# An antibody Fv against a type III secretion chaperone

The binder covers a largely helical surface of a type III secretion system chaperone from a Parachlamydiaceae bacterium. Acidic side chains run along this surface, interspersed with hydrophobic patches and bordered by loops.

Target sequence: MLEKLIENLIPDMELGNTKLASEVPGTYAIPLDDGLTVLISEIPNGISLKCSVAPYPKVHEEIFSTQAMLGNLFGQGTRGATLGLSNDGNTLTLTQIIDYNIDYKEFKELLEDFINAVDFWRDEALNHK

Starting heavy and light variable domains: VH: DVQLQESGPSLVKPSQTLSLTCSVTGDSSRVGFLSWIRKFPGNRLEYMGYVSILGSTDYNPSLKSRISITRDTSKNQYYLDLNSVTTEDTATYYCANTLLGYWGQGTLVTVSA VL: DIVLTQSPATLSVTPGNSVSLSCRASQSVAGMVHWYQQKSHESPRLLIKFAILRASGIPSRFSGSGSGTDFTLSINSVETEDFGMYFCQQLFSYPHTFGGGTKLEIK

A model of the two together, with the target as the first chain:
């Protein structure tokens, strides 16, 4: 299932010669223009999207963390994705689970929403003062 | 960060096609969701449509039969084509990423015989 | 299409006073409203993201509130540089429509 979705994605993202398969079976690495990578993995309940969005702000981090929690609560900047923190606390992350029972059109729309959320929160994190 | 600049003709005749280009400079690696918006005389804003990083488009239904939004990622350029214009299409046209709040400076297009 | 109704259409204020601008949606848009300022001959400037989040570089006298259908932009102690047009935009469903605007002018 995921393999076919990725095959259809390649021409739409103009990834023709880009190697997408990762060393982990069932996981694909989709490059974004900013040098970021979206990891797309098969999981028992569907498909997982994950991105290491930006370094976590170290200045006024409590204010940024409040904004991130509000972003999760309202869902508008995440639209079903969840902001989080890497295990070492240094990286802002975004993750999402999507239903396995989708066609490519739906997958593409959900991936676009996820990438928009990555862009939004990377901009928020990098511009935080 | 990112700079957006609209270009194209300032005068178009009725029934012709209005064609505009949006050029992205600065931190141009941020290829993304790009929208076209126009501001009519009288300060009304209309969301025209967008093209996404994956090439998907969605158009305002009021324009659906006349509008085309496309992109060329190798040139970091985005294009608006609006067919069969009338004097009611006179407006200032903007390219923007309204999610992030990045806007071009706008270009006034007058439709006049 | 979701219709955003902004009121009042024109708001006259003496600098130093505080104002509130209203944006009402024809159906719930959750918290997915941006507020823009546009001065004469300038592009729109993002003030408030997703109803409540102040954009970078925006003075603290600007604040936003609301959810669902009812949204408010508040400006405490209006300064002369604040005069101009204010628009709300919903980002809940396509097309991402704008309100008709509120003109803030000197009294």
């Amino acid at each position: 299932m995921l393999e076919k979705l990725i095959e259809n994605l390649i021409p739409d993202m103009e990834l023709g010669n880009t190697k997408l398969a990762s060393e982990v079976p069932g996981t694909y690495a989709i490059p974004l223009d900013d040098g970021l990578t979206v990891l797309i993995s098969e999981i028992p309940n569907g498909i997982s999207l994950k991105c290491s969005v930006a370094p976590y702000p170290k200045v006024h981090e409590e204010i940024f963390s409040t904004q991130a929690m509000l972003g999760n609560l309202f869902g508008q900047g995440t639209r079903g994705a969840t902001l989080g923190l890497s295990n070492d606390g240094n990286t802002l992350t975004l993750t999402q689970i999507i239903d396995y029972n989708i066609d490519y059109k739906e997958f593409k729309e959900l991936l676009e929403d996820f990438i928009n959320a990555v862009d939004f929160w990377r901009d928020e994190a990098l511009n935080h003062k | 960060d990112v700079q957006l600049q609209e270009s194209g003709p300032s005068l178009v005749k009725p029934s012709q096609t209005l064609s505009l280009t949006c050029s992205v400079t600065g931190d141009s690696s941020r290829v993304g969701f790009l929208s076209w918006i126009r501001k009519f005389p009288g300060n009304r804003l209309e969301y025209m449509g967008y093209v996404s990083i994956l090439g998907s488009t969605d158009y305002n239904p009021s324009l659906k039969s006349r509008i085309s939004i496309t992109r060329d990622t190798s040139k970091n350029q985005y294009y608006l084509d609006l067919n069969s214009v009338t004097t009611e299409d006179t407006a200032t046209y903007y390219c923007a990423n309204t999610l992030l709040g990045y806007w071009g400076q706008g270009t006034l297009v007058t439709v006049s015989a | 299409d979701i219709v955003l109704t902004q009121s009042p259409a024109t708001l006259s204020v003496t600098p130093g006073n505080s104002v509130s601008l209203s944006c009402r949606a024809s159906q719930s848009v959750a918290g997915m409203v941006h507020w823009y300022q546009q001065k004469s001959h300038e592009s729109p400037r993002l003030l408030i993201k997703f109803a409540i989040l102040r954009a970078s570089g925006i003075p603290s006298r600007f604040s936003g509130s609301g959810s669902g259908t009812d949204f408010t932009l508040s400006i405490n102690s209006v300064e002369t540089e604040d005069f101009g047009m204010y628009f709300c935009q919903q980002l809940f469903s396509y097309p991402h429509t704008f309100g008709g605007g509120t003109k803030l002018e000197i009294k």

All structures and binding effects described here are computed, not observed. Numbering runs sequentially along each chain and follows no antibody scheme. Binder residues are marked heavy or light. Each mutant is compared with the reference, the best design up to that point.

## Asparagine in place of light Lys49, lysine in place of light Phe50

Light Lys49 lies against the target's Phe120 and Glu124, forming a salt bridge with the latter. Light Phe50, in CDR-L2, covers the target's Gln76, Gly77 and Phe120.

In this binder, the two edits sharply reduce predicted binding. No reliable complex emerges. Losing an ion pair and an aromatic contact together is a plausible cause, though their shares cannot be separated.

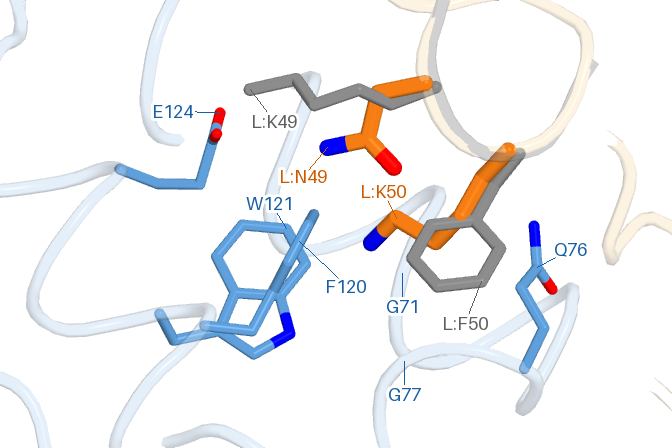
Light Asn49 and Lys50 overlaid on the earlier complex near the target's Gln76, Phe120 and Glu124, with old side chains gray, new ones orange and target residues blue. Dashes in these pictures mark polar contacts in a single prediction; a bond that most other predictions lack is treated as absent in the text.

## Alanine in place of heavy Leu54, proline in place of heavy Ser56

In CDR-H2, heavy Leu54 nestles among the target's Leu9, Met13, Lys108, Leu111 and Glu112. Heavy Ser56 hydrogen-bonds to the target's Lys108 and Glu112.

After these edits, the binder is expected to bind far more loosely. Its placement becomes uncertain. Alanine may leave the hydrophobic patch underfilled, while proline has neither a hydroxyl nor a backbone NH to donate.

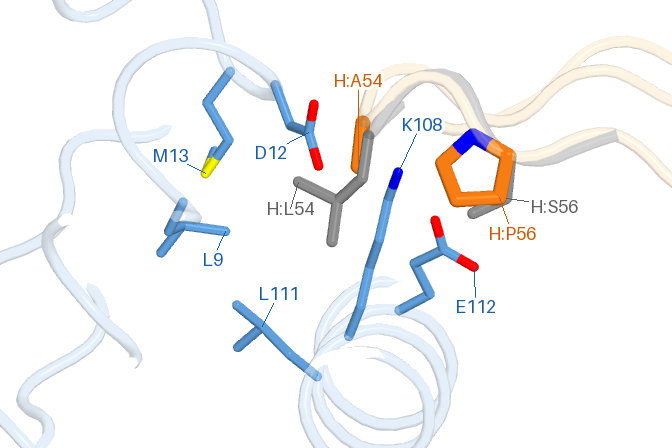
Heavy Ala54 and Pro56 overlaid on the earlier complex beside the target's Leu9, Met13, Lys108 and Glu112.

## Valine in place of light Ile52, glycine in place of light Leu91

Light Ile52 only grazes the target's Leu70, and light Leu91, in CDR-L3, brushes the target's Arg79.

Modeling suggests that the binder loses much of its affinity. No dependable binding arrangement is found, which such faint contacts do not explain. Glycine might loosen CDR-L3.

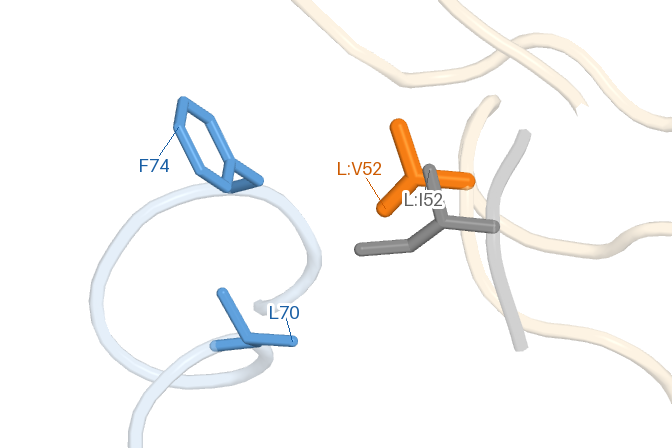
Valine in place of light Ile52, near the target's Leu70 and Phe74.

## Methionine in place of heavy Leu100, asparagine in place of light Leu53

Heavy Leu100, in CDR-H3, rests on the target's Phe120, and light Leu53 on the target's Gln67.

In this binder, the pair greatly weakens predicted binding. The chains have no well-defined docking. Flexible methionine may fit the ring less well, or short, polar asparagine may give up useful nonpolar contact.

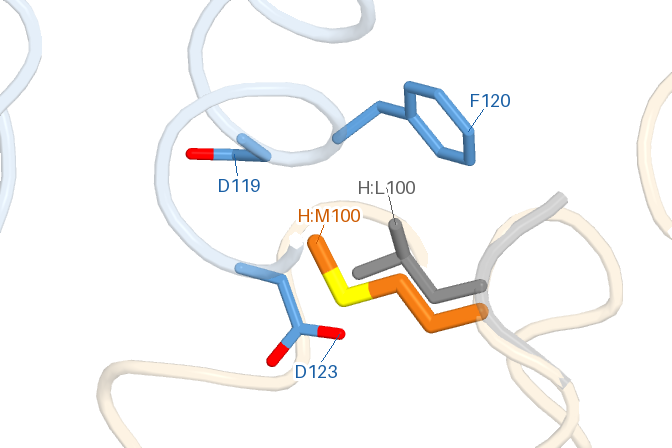
Methionine in place of heavy Leu100, near the target's Asp119, Phe120 and Asp123.

## Tryptophan in place of heavy Ile53, tyrosine in place of light Lys49

Heavy Ile53 meets the target's Ile115, while light Lys49 pairs with the target's Glu124 beside Phe120.

After these edits, the binder is predicted to bind much more loosely. The modeled complex is too uncertain to interpret. Both mutants that remove the charge of light Lys49 fare badly, hinting that its salt bridge matters, but here tryptophan could also crowd CDR-H2.

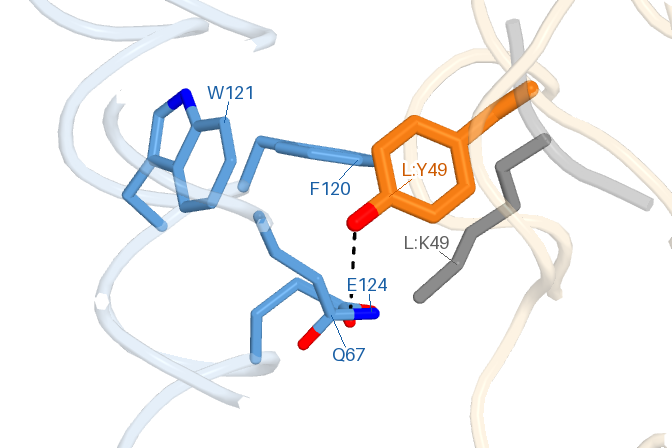
Tyrosine in place of light Lys49, near the target's Phe120, Trp121 and Glu124.

## Glycine in place of heavy Tyr102, proline in place of light Ser56

Heavy Tyr102 hydrogen-bonds to the target's Asp123, and light Ser56 just reaches the target's Asn127.

Modeling suggests that the binder retains about the same affinity. Glycine makes no lasting contact, while proline settles against Asn127. Elsewhere, the light Phe50 backbone gains a hydrogen bond to the target's Gln76, and heavy Ser56 loses its bond to the target's Lys108. The tyrosine's bond seems dispensable, or its loss is offset.

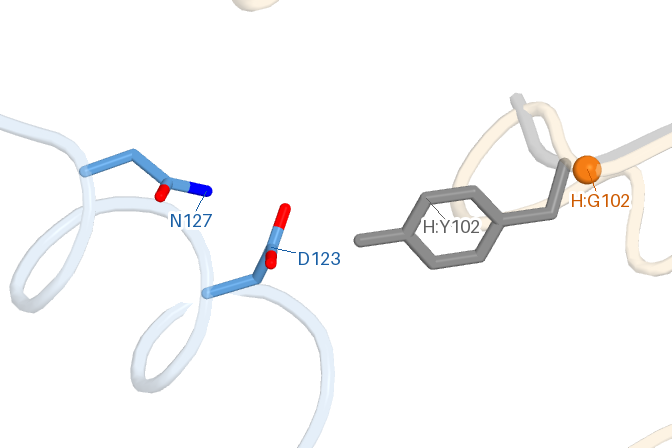
Glycine in place of heavy Tyr102, near the target's Asp123 and Asn127.

## Aspartate in place of heavy Ser29, lysine in place of light Ser56

Heavy Ser29, in CDR-H1, hydrogen-bonds to the target's Asp34. Light Ser56 skims the target's Asn127.

In this binder, the edits do not appreciably alter predicted binding. Aspartate holds no steady contact, as might be expected near another carboxylate, and lysine leans on Asn127. Both sites probably contribute little. The starting design remains the reference.

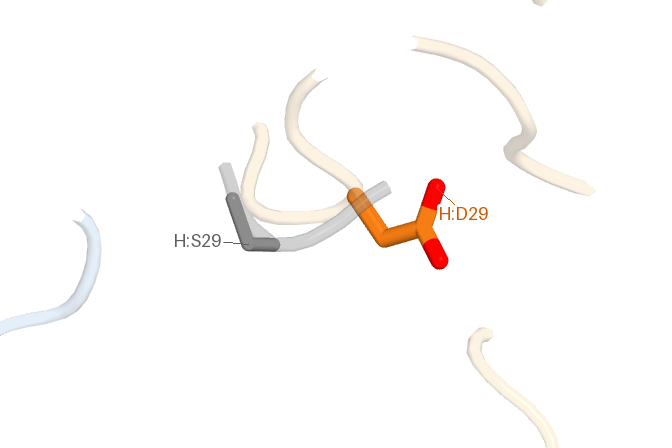
Aspartate in place of heavy Ser29, with the earlier binder overlaid on the new complex and no target residue near enough to draw.

## Lysine in place of heavy Ser52

Heavy Ser52, in CDR-H2, touches and hydrogen-bonds to the target's Glu112.

After this edit, the binder is predicted to bind more tightly. Lysine lies along Glu112 and reaches a salt bridge with the target's Asp113. Heavy Ile53 now also contacts Glu112, and the backbones of heavy Leu54 and Gly55 hydrogen-bond to it, although heavy Ser56 loses its bond to the target's Lys108. A long, positive side chain appears to suit this acidic stretch and seat the loop better. This mutant becomes the reference.

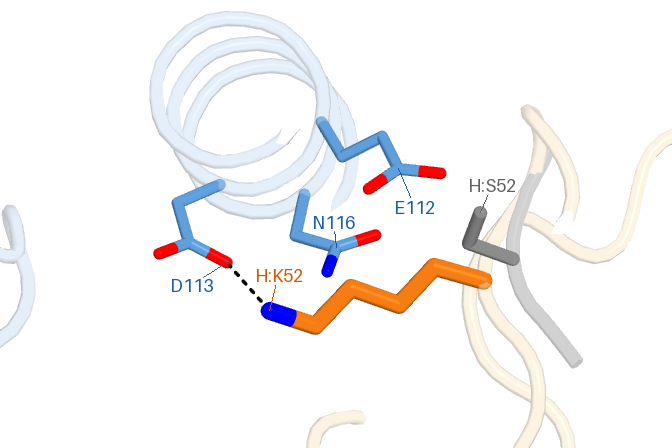
Lysine in place of heavy Ser52, near the target's Glu112, Asp113 and Asn116.

## Valine in place of heavy Leu99, valine in place of light Leu91

Heavy Leu99 spans the target's Asn116 and Phe120. In the current reference, the light Leu91 backbone hydrogen-bonds to the target's Arg79.

Modeling suggests that the binder loses affinity. Heavy Val99 keeps only the Phe120 contact, and light Val91 scarcely meets Arg79. Valine may be too short at the first site, and its branching may disturb the backbone at the second.

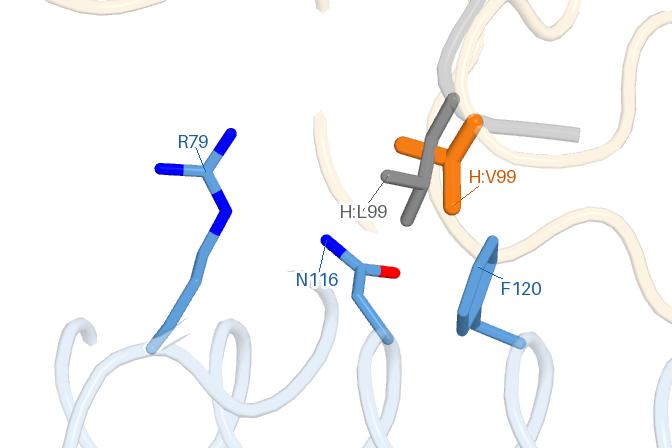
Valine in place of heavy Leu99, with the target's Arg79, Asn116 and Phe120.

## Proline in place of heavy Phe33, alanine in place of light Gly31

In the reference, heavy Phe33 has only marginal contact with the target's Asn116, as does light Gly31 with the target's Gln76.

In this binder, the pair leaves predicted binding essentially unchanged. Each new side chain sits more closely against the same partner, apparently to little benefit. The aromatic ring seems unnecessary. Neither edit is kept.

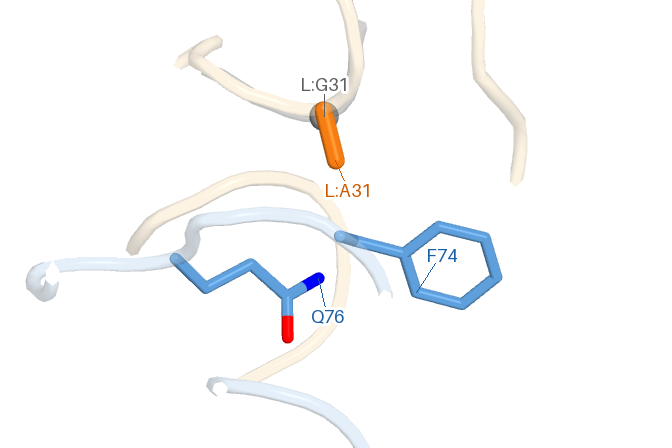
Alanine in place of light Gly31, near the target's Phe74 and Gln76.

## Serine in place of heavy Gly32, isoleucine in place of heavy Phe33

Both CDR-H1 residues lightly touch the target's Asn116, and heavy Gly32 also grazes the target's Asp119.

After these edits, the binder is expected to bind more tightly. Serine hydrogen-bonds to Asn116 and Asp119, both new residues press against Asn116, and heavy Leu100 gains contact with Asp119. A small hydroxyl plausibly suits this polar pair, though isoleucine may share the credit. Both edits join the reference.

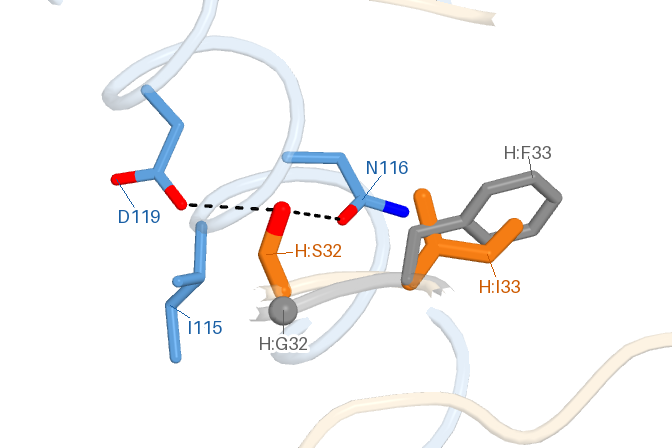
Serine and isoleucine in place of heavy Gly32 and Phe33, beside the target's Ile115, Asn116 and Asp119.

## Phenylalanine in place of heavy Ser56, tryptophan in place of light Ile52

Heavy Ser56 hydrogen-bonds to the target's Glu112 through both backbone and side chain. Light Ile52 now rests on the target's Leu70.

Modeling suggests that the binder loses affinity. Phenylalanine lies against the target's Lys108 and Glu112 without those bonds, and tryptophan covers the target's Gln67 and Leu70. Heavy Lys52 loses its salt bridge, and heavy Ser32 and Ile33 ease away from the target's Asn116. The added bulk may shift the binder.

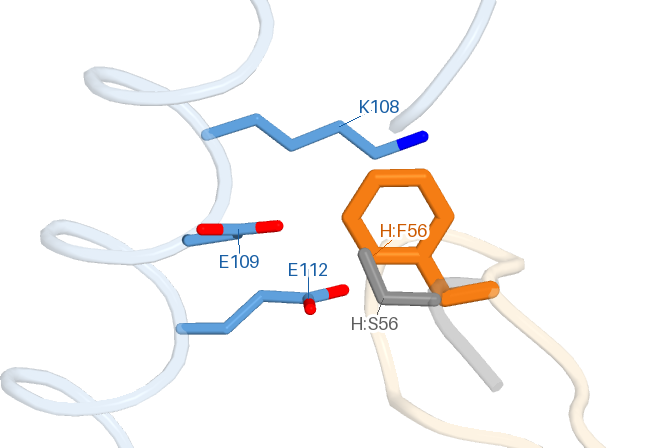
Phenylalanine in place of heavy Ser56, near the target's Lys108, Glu109 and Glu112.

## Isoleucine in place of heavy Ser56

The reference again supplies heavy Ser56, hydrogen-bonded to the target's Glu112.

In this binder, the edit greatly reduces predicted binding. Isoleucine touches the target's Lys108, Glu109 and Glu112, and heavy Arg30 gains contact with the target's Asp33, but serine's hydrogen bonds are gone. Nonpolar bulk seems a poor substitute for a donor among these charges, consistent with the proline and phenylalanine mutants.

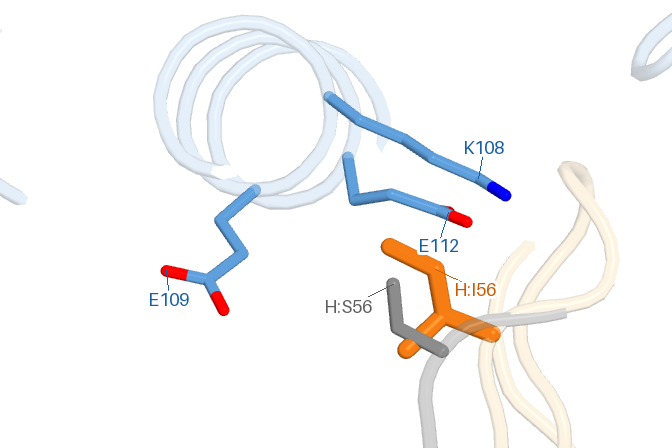
Isoleucine in place of heavy Ser56, near the target's Lys108, Glu109 and Glu112.

## Histidine in place of light Ile52, methionine in place of light Leu53

In CDR-L2, light Ile52 contacts the target's Leu70 and light Leu53 the target's Gln67.

After these edits, the binder is predicted to bind more tightly. Histidine keeps the Leu70 contact and hydrogen-bonds to the target's Gln76. Methionine extends from Gln67 to the target's Phe120, Trp121 and Glu124, and light Met32 gains contact with the target's Gly75. Either the new polar bond or methionine's reach toward the aromatic rings could explain the gain. Both edits are kept.

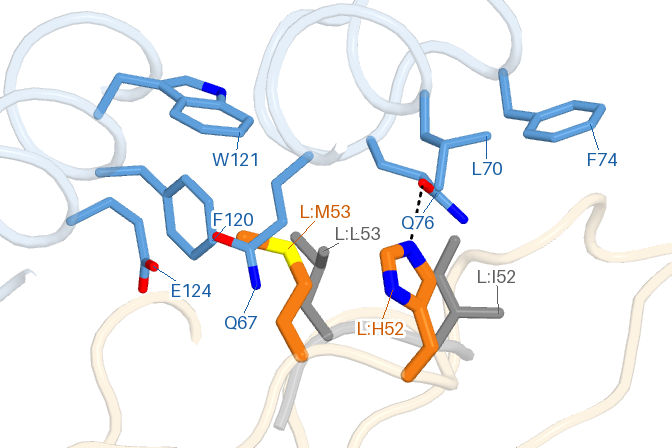
Histidine and methionine in place of light Ile52 and Leu53, among the target's Gln67, Leu70, Gln76, Phe120 and Trp121.

## The resulting design

The best design overall carries heavy Ser32, Ile33 and Lys52 with light His52 and Met53. It is predicted to bind far better than the starting design, through a confidently modeled interface.

Final sequence: VH: DVQLQESGPSLVKPSQTLSLTCSVTGDSSRVSILSWIRKFPGNRLEYMGYVKILGSTDYNPSLKSRISITRDTSKNQYYLDLNSVTTEDTATYYCANTLLGYWGQGTLVTVSA VL: DIVLTQSPATLSVTPGNSVSLSCRASQSVAGMVHWYQQKSHESPRLLIKFAHMRASGIPSRFSGSGSGTDFTLSINSVETEDFGMYFCQQLFSYPHTFGGGTKLEIK

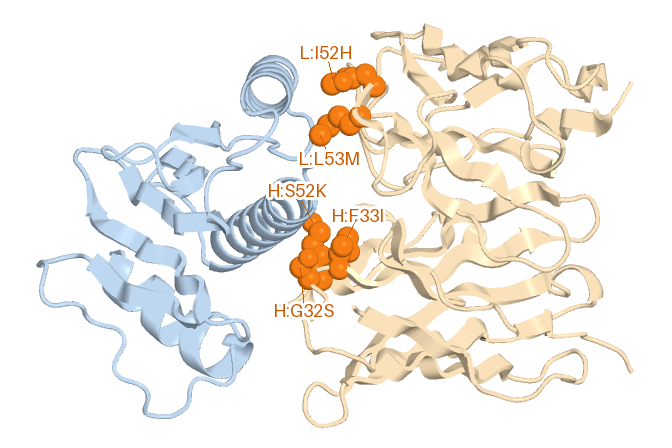
The final complex, with the target pale blue, the binder pale orange and the side chains that differ from the start as orange spheres.

## What this target wants from a binder

The predictions favor positive charges and small hydrogen-bond donors facing the target's acidic residues: heavy Lys52 for Asp113, heavy Ser56 for Glu112, heavy Ser32 for Asn116 and Asp119, and light Lys49 for Glu124. Of these, only heavy positions 52 and 56 are tested by single edits.

They also favor nonpolar side chains with enough reach. Heavy Leu54 fills the patch at the target's Leu9, Met13 and Leu111, while heavy Leu99 and Leu100 and light Phe50 and Met53 surround the target's Phe120. Light His52 offers both packing and a polar bond beside the target's Leu70 and Gln76.

Heavy positions 29 and 102 and light position 56 appear tolerant. The predictions argue against nonpolar residues at heavy position 56 and, less firmly, against removing the charge of light Lys49 or shortening the interface leucines.